The starting design was a 78-residue minibinder directed at a DUF4168 domain-containing protein from Pontibacter.

Target sequence: MELTKKVKGTIATAFVMASMCFGSAASAQGTATPQPQNQQQQIEDFSDEELKTFVQASAKAMTVQQKSQEEMMAVIEKENLSIDKFNEMIQAHQQQKLEEIEATPEEMAAFNTAAQQIVEMQPKVQEEVQQAIEEEGLTVDKFERIMLAYQQNPAVQAKVNELAEQMQ

Starting binder: EEEEEEEEEEEEEEFSLEISFAFLMLQLYIKRGGSPPSLLEILEELKEAAEEIGNPKVIFMYNIYKFLLKEEIEEQNQ

Modelled complex:
């Protein structure tokens, strides 16, 4: 039962719900804020100009991230390991069951080499993402606050989506 | 012109905006020390999304970030 086409659109909605569940973990403890309007202030703190800059910064950051994805996959393929096999092995590794996986010695060496290279790539990728955001005129802190507001507030989400469509 | 579509074609390599934001959030937060429950929950929702979409690239990126986050959590627990 694969409703493949519809699922792609629905998944985006599910992600927003998950973020809302945890966005106020501190609030759940110190609770019952007399001003649940903190989310409203986040909207008021973000002018249309700031949201436009956020969309521009997001587009640049996503390009950097897509490039890093391609580079990581290339590292794995250079070791003659398929992405599907890598996915299987890294999942098993995280469960401390890598030794139970059916893999040749060559595949095991390729996995270890690729995983190490991917870890070593991450500081550069993180720096490039941060630079892409800052080059558009946002601090990383402001970018993160708008991102959280996007995920928690339907009004912010709608406005960002509208701006992203206009800038295509 | 024939369509020689591969069955596991990547009709589009482009992630939805929401999935892309999730990966960016993980990329930005993973080195902050501590691992707030919101990051773990984002990973669980991404897992479900990746499996439903079936895009190998989404699954790959999910696995990478899950691995990297687990490494950070374990360093923190030292």
């Amino acid at each position: 039962m694969e409703l493949t086409k519809k699922v792609k659109g629905t998944i985006a909605t599910a992600f927003v719900m998950a973020s809302m569940c945890f966005g106020s973990a501190a609030s759940a403890q110190g609770t019952a804020t007399p001003q649940p309007q903190n989310q409203q202030q986040q909207i008021e703190d973000f002018s249309d100009e700031e949201l436009k800059t956020f969309v521009q910064a997001s587009a640049k950051a996503m390009t950097v991230q897509q490039k890093s994805q391609e580079e990581m996959m290339a590292v794995i393929e250079k070791e003659n390991l398929s992405i599907d096999k890598f996915n299987e092995m890294i999942q098993a590794h995280q469960q401390q069951k890598l030794e139970e996986i059916e893999a040749t010695p060559e595949e095991m060496a390729a996995f270890n080499t690729a995983a190490q290279q991917i870890v070593e790539m991450q500081p550069k990728v993180q720096e490039e993402v941060q630079q892409a955001i800052e080059e558009e005129g946002l601090t990383v802190d402001k970018f993160e606050r708008i991102m959280l507001a996007y995920q928690q507030n339907p009004a912010v989400q709608a406005k960002v989506n509208e701006l992203a469509e206009q800038m295509q | 012109e024939e369509e020689e579509e591969e069955e596991e074609e990547e009709e589009e390599e482009e992630f939805s905006l929401e999935i892309s934001f999730a990966f960016l959030m993980l990329q930005l937060y993973i080195k902050r020390g501590g691992s707030p429950p919101s990051l773990l929950e984002i990973l669980e929702e991404l897992k479900e999304a990746a499996e439903e979409i079936g895009n190998p690239k989404v699954i790959f990126m999910y696995n990478i970030y899950k691995f990297l986050l687990k490494e950070e959590i374990e360093e923190q627990n030292q």

The binder rested mainly on its second and fourth helices. Helix 2 laid F21, L24, M25 and L28 against a largely nonpolar target surface that included M62, V129, F143 and M147. Helix 4 set F60, I64 and F67 against target M72, F86, I90 and V119, while helix 3 touched the target's N-terminal stretch. All structures and binding effects described here came from computation rather than measurement. Each variant was built on the parent, the best design up to that point.

## Variant 1

K31->A gave no predicted change in binding. In the loop after helix 2, alanine still packed against target Q126, suggesting that lysine's length and charge added little.

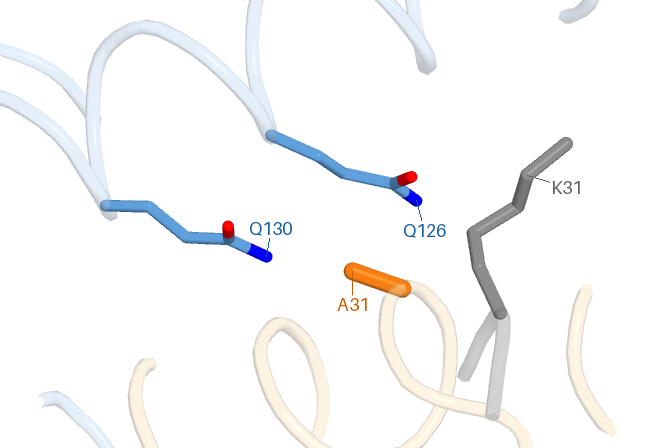
K31->A near target Q126 and Q130, with the old side chain gray, the new one orange and target residues blue. Only one of the repeated predictions is pictured each time, with dashes for its possible hydrogen bonds; the text follows the consensus of the predictions, so the two can differ.

## Variant 2

L24->H/E52->F/N63->T pushed predicted binding sharply downward. No reliable pose emerged. Binder L24 had packed against target A61 and M62, E52 against V7, and N63 had hydrogen-bonded to N87 and Q91. Burying a polar histidine could have been costly, but the three effects could not be separated.

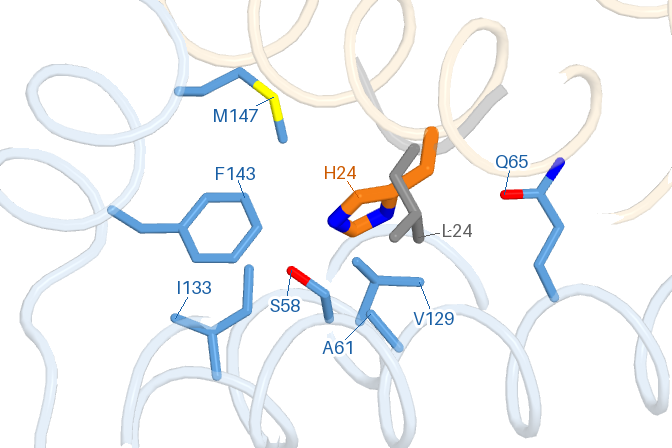
L24->H amid target A61, V129, F143 and M147.

## Variant 3

E41->H/K66->I/E71->K was computed to be neutral for binding. On helix 4, I66 kept the lysine's contact with target Q94, and K71 reached target V119. Binder H41 made no lasting contact, and the pose moved, giving up backbone hydrogen bonds to target Q65 and Q69.

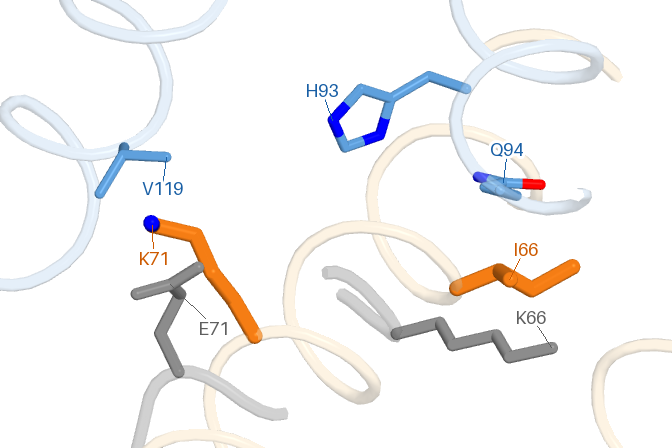
K66->I and E71->K beside target H93, Q94 and V119.

## Variant 4

With S20->Y, predicted affinity was similar to the parent's. The helix 2 tyrosine retained serine's contact with target M62 and added packing and a hydrogen bond to Q66. Such a bond may merely have replaced one to water.

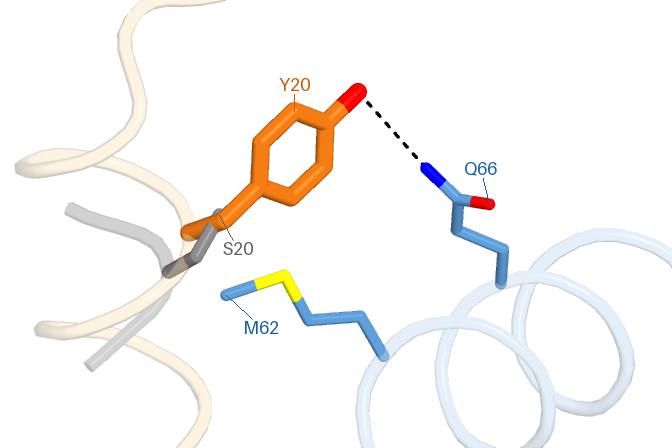
S20->Y beside target M62 and Q66.

## Variant 5

L17->I/R32->H/N63->T was modelled as weaker than the parent. Neither I17 nor H32 held a steady contact, and the salt bridge from binder R32 to target E144 disappeared. In a shifted pose, T63 met target N161 instead of N87 and Q91, while binder F21 left target F54, M147 and Y150. The disruption thus extended well beyond the mutated sites.

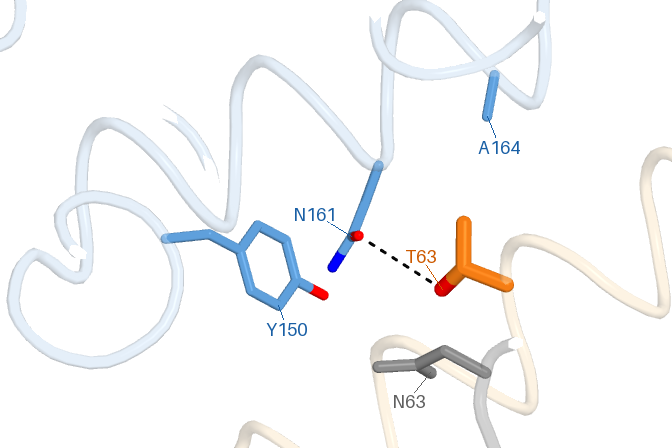
N63->T near target Y150, N161 and A164, with the old binder overlaid on the new pose.

## Variant 6

For E45->P/E52->N/E71->Y, the prediction was parity with the parent. On helix 3, P45 packed against target T10, I11 and A14, whereas N52 let go of V7. Binder Y71 reached target V119, as lysine had, again without net benefit.

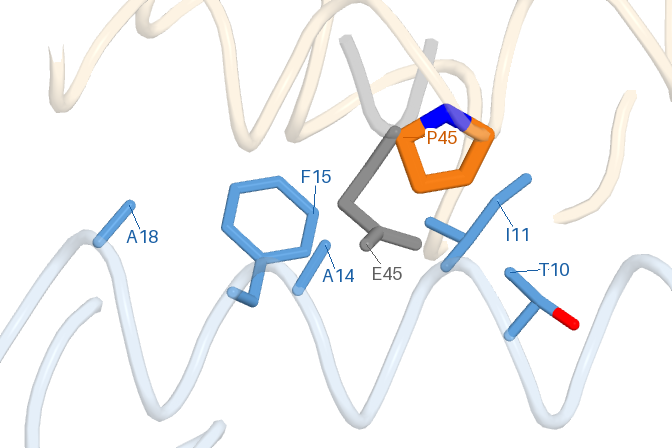
E45->P beside target T10, I11 and A14.

## Variant 7

E11->Q/L28->M/E45->K brought no change in expected binding. Binder M28 lost leucine's contact with target V129 but kept I133 and F143, consistent with one sizeable nonpolar side chain standing in for another. Binder Q11 stayed off the interface, and K45 only grazed target A14.

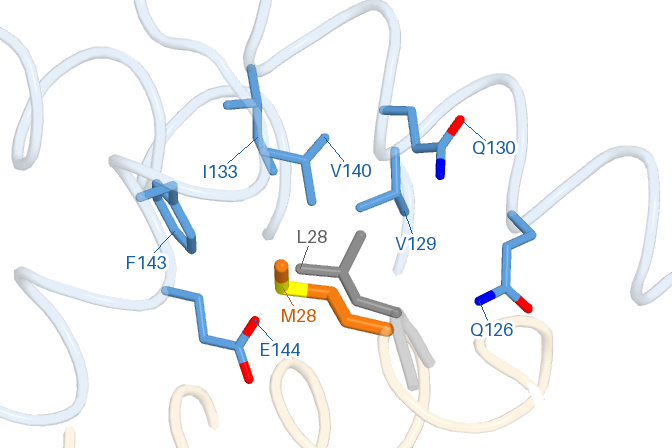
L28->M among target Q126, V129, I133 and F143.

## Variant 8

Q27->I/E52->F/N63->H drove predicted binding far downward. The complex could not be modelled with confidence. Binder Q27 had lain against target Q126, and N63 had supplied polar contacts on helix 4. Every variant replacing N63 fared worse, but none changed it alone, and both severe losses also carried E52->F.

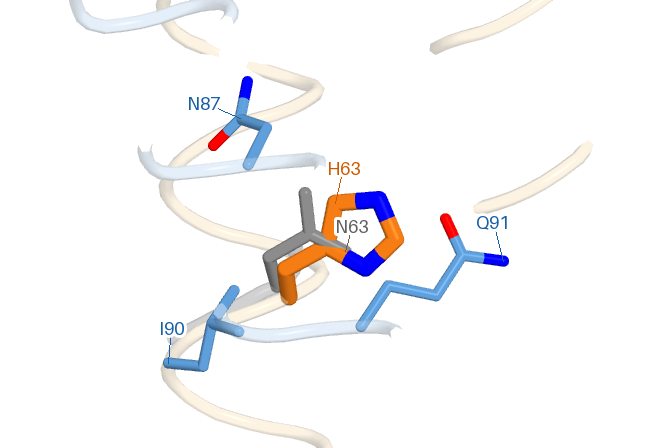
N63->H near target N87, I90 and Q91.

## Variant 9

The computed outcome of L17->Y/F21->L/Q27->D was positive for binding, and this variant became the parent. Where leucine had only brushed the surface, Y17 packed against target M62, Y150 and V160 and hydrogen-bonded to S58. The smaller L21 kept target M62, M147 and Y150 but lost F54, while D27 traded target Q126 for V129 and a hydrogen bond to Q65. Tyrosine's pairing of a ring with a hydroxyl plausibly suited its mixed surroundings, though the credit belonged to the set.

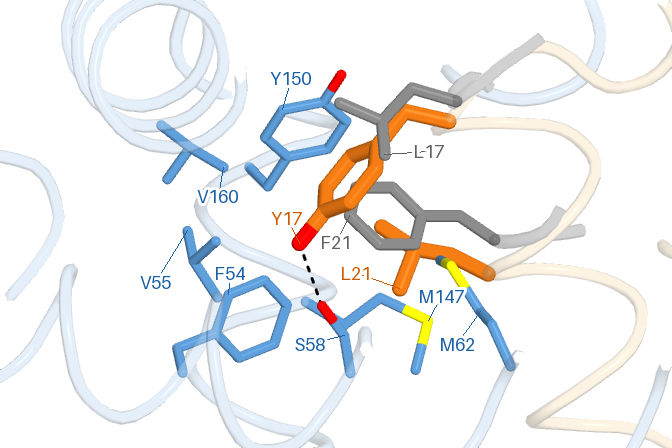
F21->L and L17->Y among target F54, S58, M62, M147, Y150 and V160.

## Variant 10

With F23->Y/D27->Y/E52->I, predicted affinity was lower. Binder Y23 kept its backbone hydrogen bond to target Q65, and I52 remained peripheral. Y27 exchanged aspartate's bond to target Q65 for bonds to Q122 and Q126. The pose shifted and binder Y17 left target Y150, so accommodating the bulkier residue at 27 may have cost packing elsewhere.

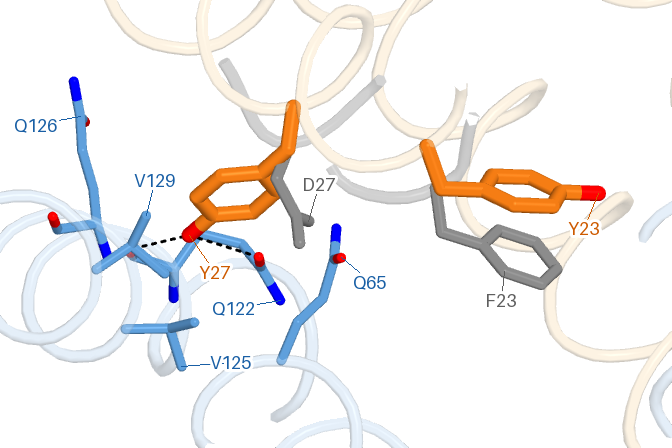
D27->Y and F23->Y near target Q65, Q122, V125 and Q126.

## Variant 11

E1->S/F60->L/Y65->H was modelled as stronger and was carried forward. On helix 4, L60 retained target M73, I76, I83, F86 and N87, losing M72. Binder H65 gave up tyrosine's faint contacts, and S1 made none. Leucine may have fitted this nonpolar pocket more easily than a ring, but the contacts did not clearly explain the gain.

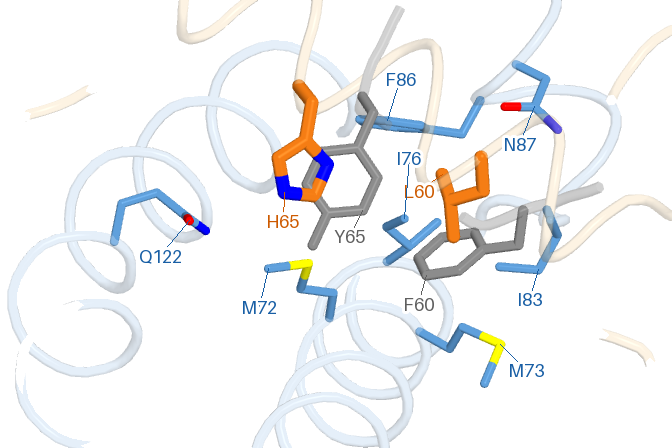
F60->L and Y65->H with target M72, M73, I76, I83, F86 and Q122.

## Variant 12

For L28->T, the prediction was a loss relative to the parent. Leucine had reached from helix 2 to target V129, Q130, I133, V140 and F143, whereas threonine touched only F143. This lone mutation suggested that a short, partly polar side chain left the pocket underfilled.

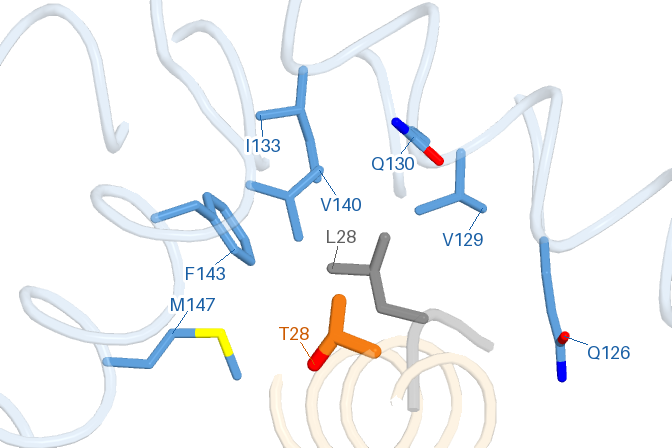
L28->T among target V129, I133, V140 and F143.

## Variant 13

E45->F made neither a better nor a worse predicted binder. Glutamate had by now come to lie against target A14 and F15, yet phenylalanine found no stable partner. Together with the proline and lysine variants, this pointed to a tolerant site on helix 3.

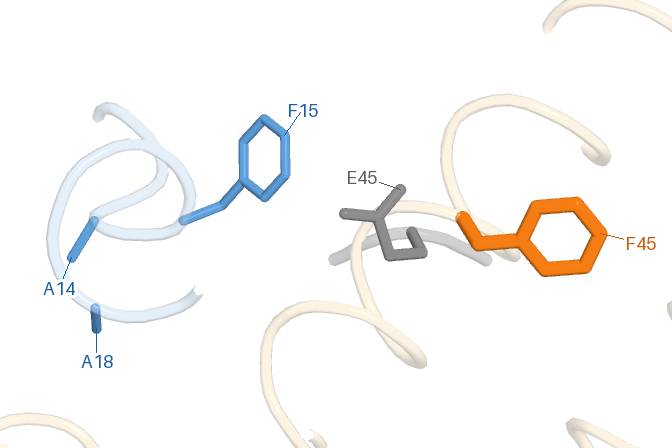
E45->F near target A14, F15 and A18.

## Variant 14

S16->G/S20->D/L21->K pushed modelled binding downward. Binder G16 lost a marginal contact, and D20 gained hydrogen bonds to target Q66 and Q69. However, K21 kept only target M62, relinquishing M147 and Y150, and binder Y17 lost target V160 and A164. A charge in this nonpolar patch was a likely, though unisolated, cause.

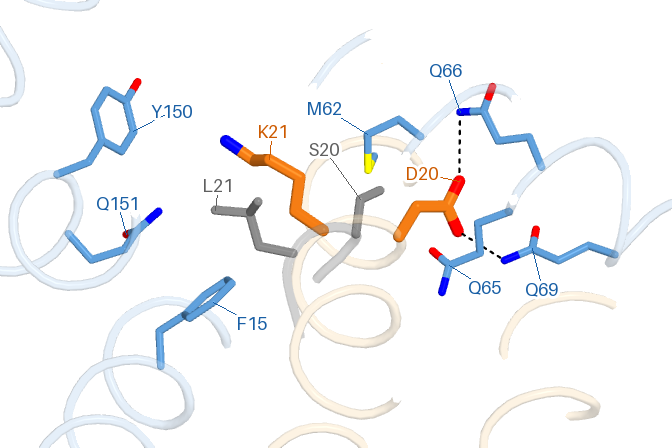
L21->K and S20->D near target M62, Q66, Q69 and Y150.

## Variant 15

L28->F was computed to be flat for binding. The ring kept target I133, V140 and F143 and reached E144 and M147, but lost V129 and Q130. Binder L21 meanwhile left target M147. The added bulk apparently redistributed packing without improving it.

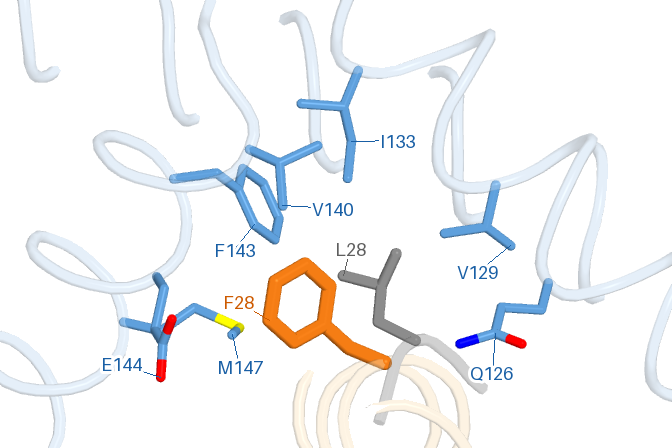
L28->F among target I133, V140, F143, E144 and M147.

## Variant 16

With E18->L, expected affinity was lower. Early in helix 2, glutamate had packed against target I11 and Y150 and hydrogen-bonded to N161. Leucine, whose side chain cannot make such a bond, kept only I11. The pose moved and binder Y17 lost target V160 and A164, suggesting that E18 had helped position this end of the helix.

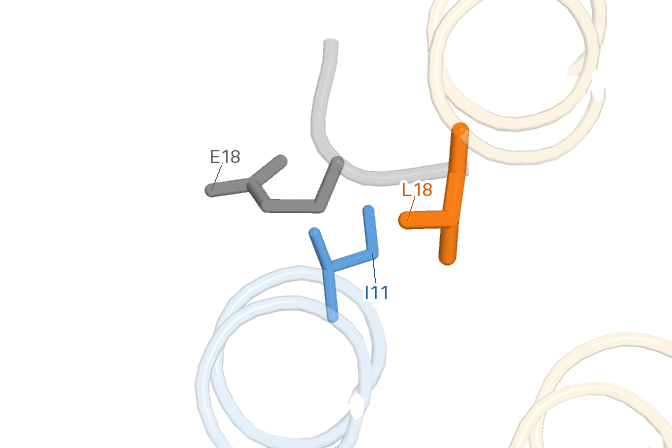
E18->L beside target I11, with the old binder overlaid on the new pose.

## Variant 17

A22->L was predicted to bind more strongly and became the parent. Alanine had touched target F15, whereas leucine, in an adjusted pose, packed against M147. Binder M25 gained target F143 and R32 hydrogen-bonded to target Q130, while helix 3 shed contacts with target V7, I11 and A14. Extending the nonpolar face of helix 2 seemed to outweigh those losses.

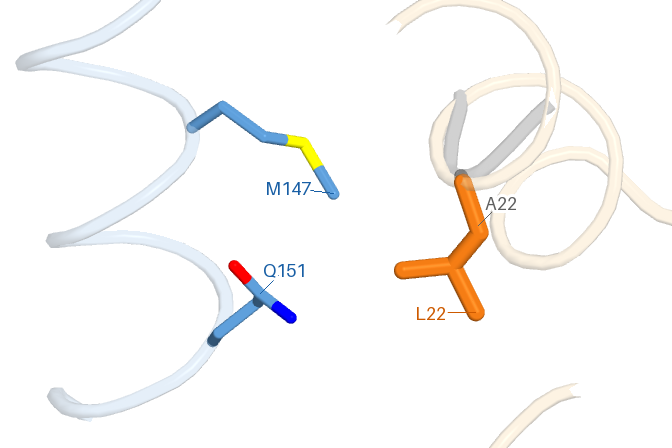
A22->L near target M147 and Q151, with the old binder overlaid on the new pose.

## Variant 18

For E14->N/I59->L/L60->I, the modelled result was parity, so the parent was retained. Binder N14 made no persistent contact, and L59 settled against target N87. I60 kept target I76, I83, F86 and N87 but lost M73, which binder M61 picked up, perhaps in compensation.

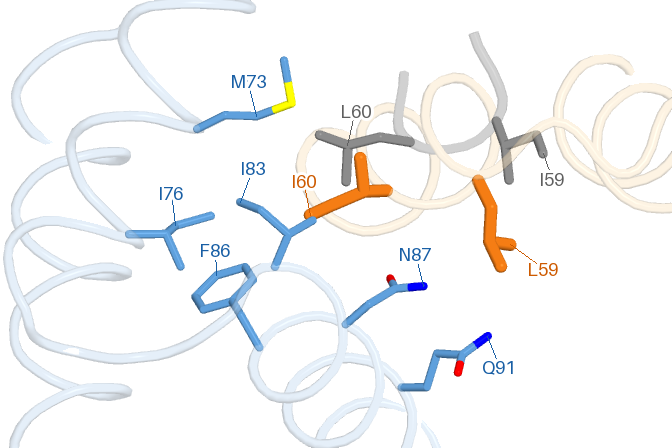
L60->I and I59->L near target M73, I76, I83, F86 and N87.

## The final design and the target's preferences

The best design was variant 17, which had accumulated E1->S/L17->Y/F21->L/A22->L/Q27->D/F60->L/Y65->H. Its predicted binding was far better than that of the starting design, and its interface was modelled with confidence.

Final binder: SEEEEEEEEEEEEEFSYEISLLFLMLDLYIKRGGSPPSLLEILEELKEAAEEIGNPKVILMYNIHKFLLKEEIEEQNQ

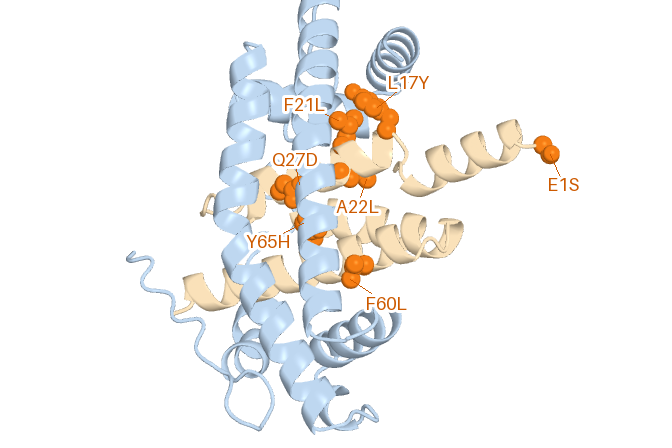
The final complex, with the target pale blue, the binder pale orange and side chains differing from the start shown as orange spheres.

The predictions favored a continuous nonpolar face on binder helix 2, formed by L21, L22, L24, M25 and L28 against target M62, V129, I133, F143 and M147. Single mutations supported leucine over alanine at 22 and a sizeable hydrophobic residue at 28, where leucine and phenylalanine served about equally. On helix 4, they favored leucine or isoleucine at 60 against target I76, I83 and F86, with the unaltered I64, F67 and L68 extending the packing toward target I118 and V119.

Around these patches, the predictions favored glutamate at binder position 18 and, on evidence from combined mutations, tyrosine at 17, aspartate at 27 toward target Q65, and asparagine at 63 toward target N87. Binder positions 31, 45, 66 and 71 tolerated change without benefit. The clearest things to avoid were threonine at 28 and leucine at 18. Less certain liabilities were polar or charged residues at 21 and 24, phenylalanine at 52, and replacement of N63.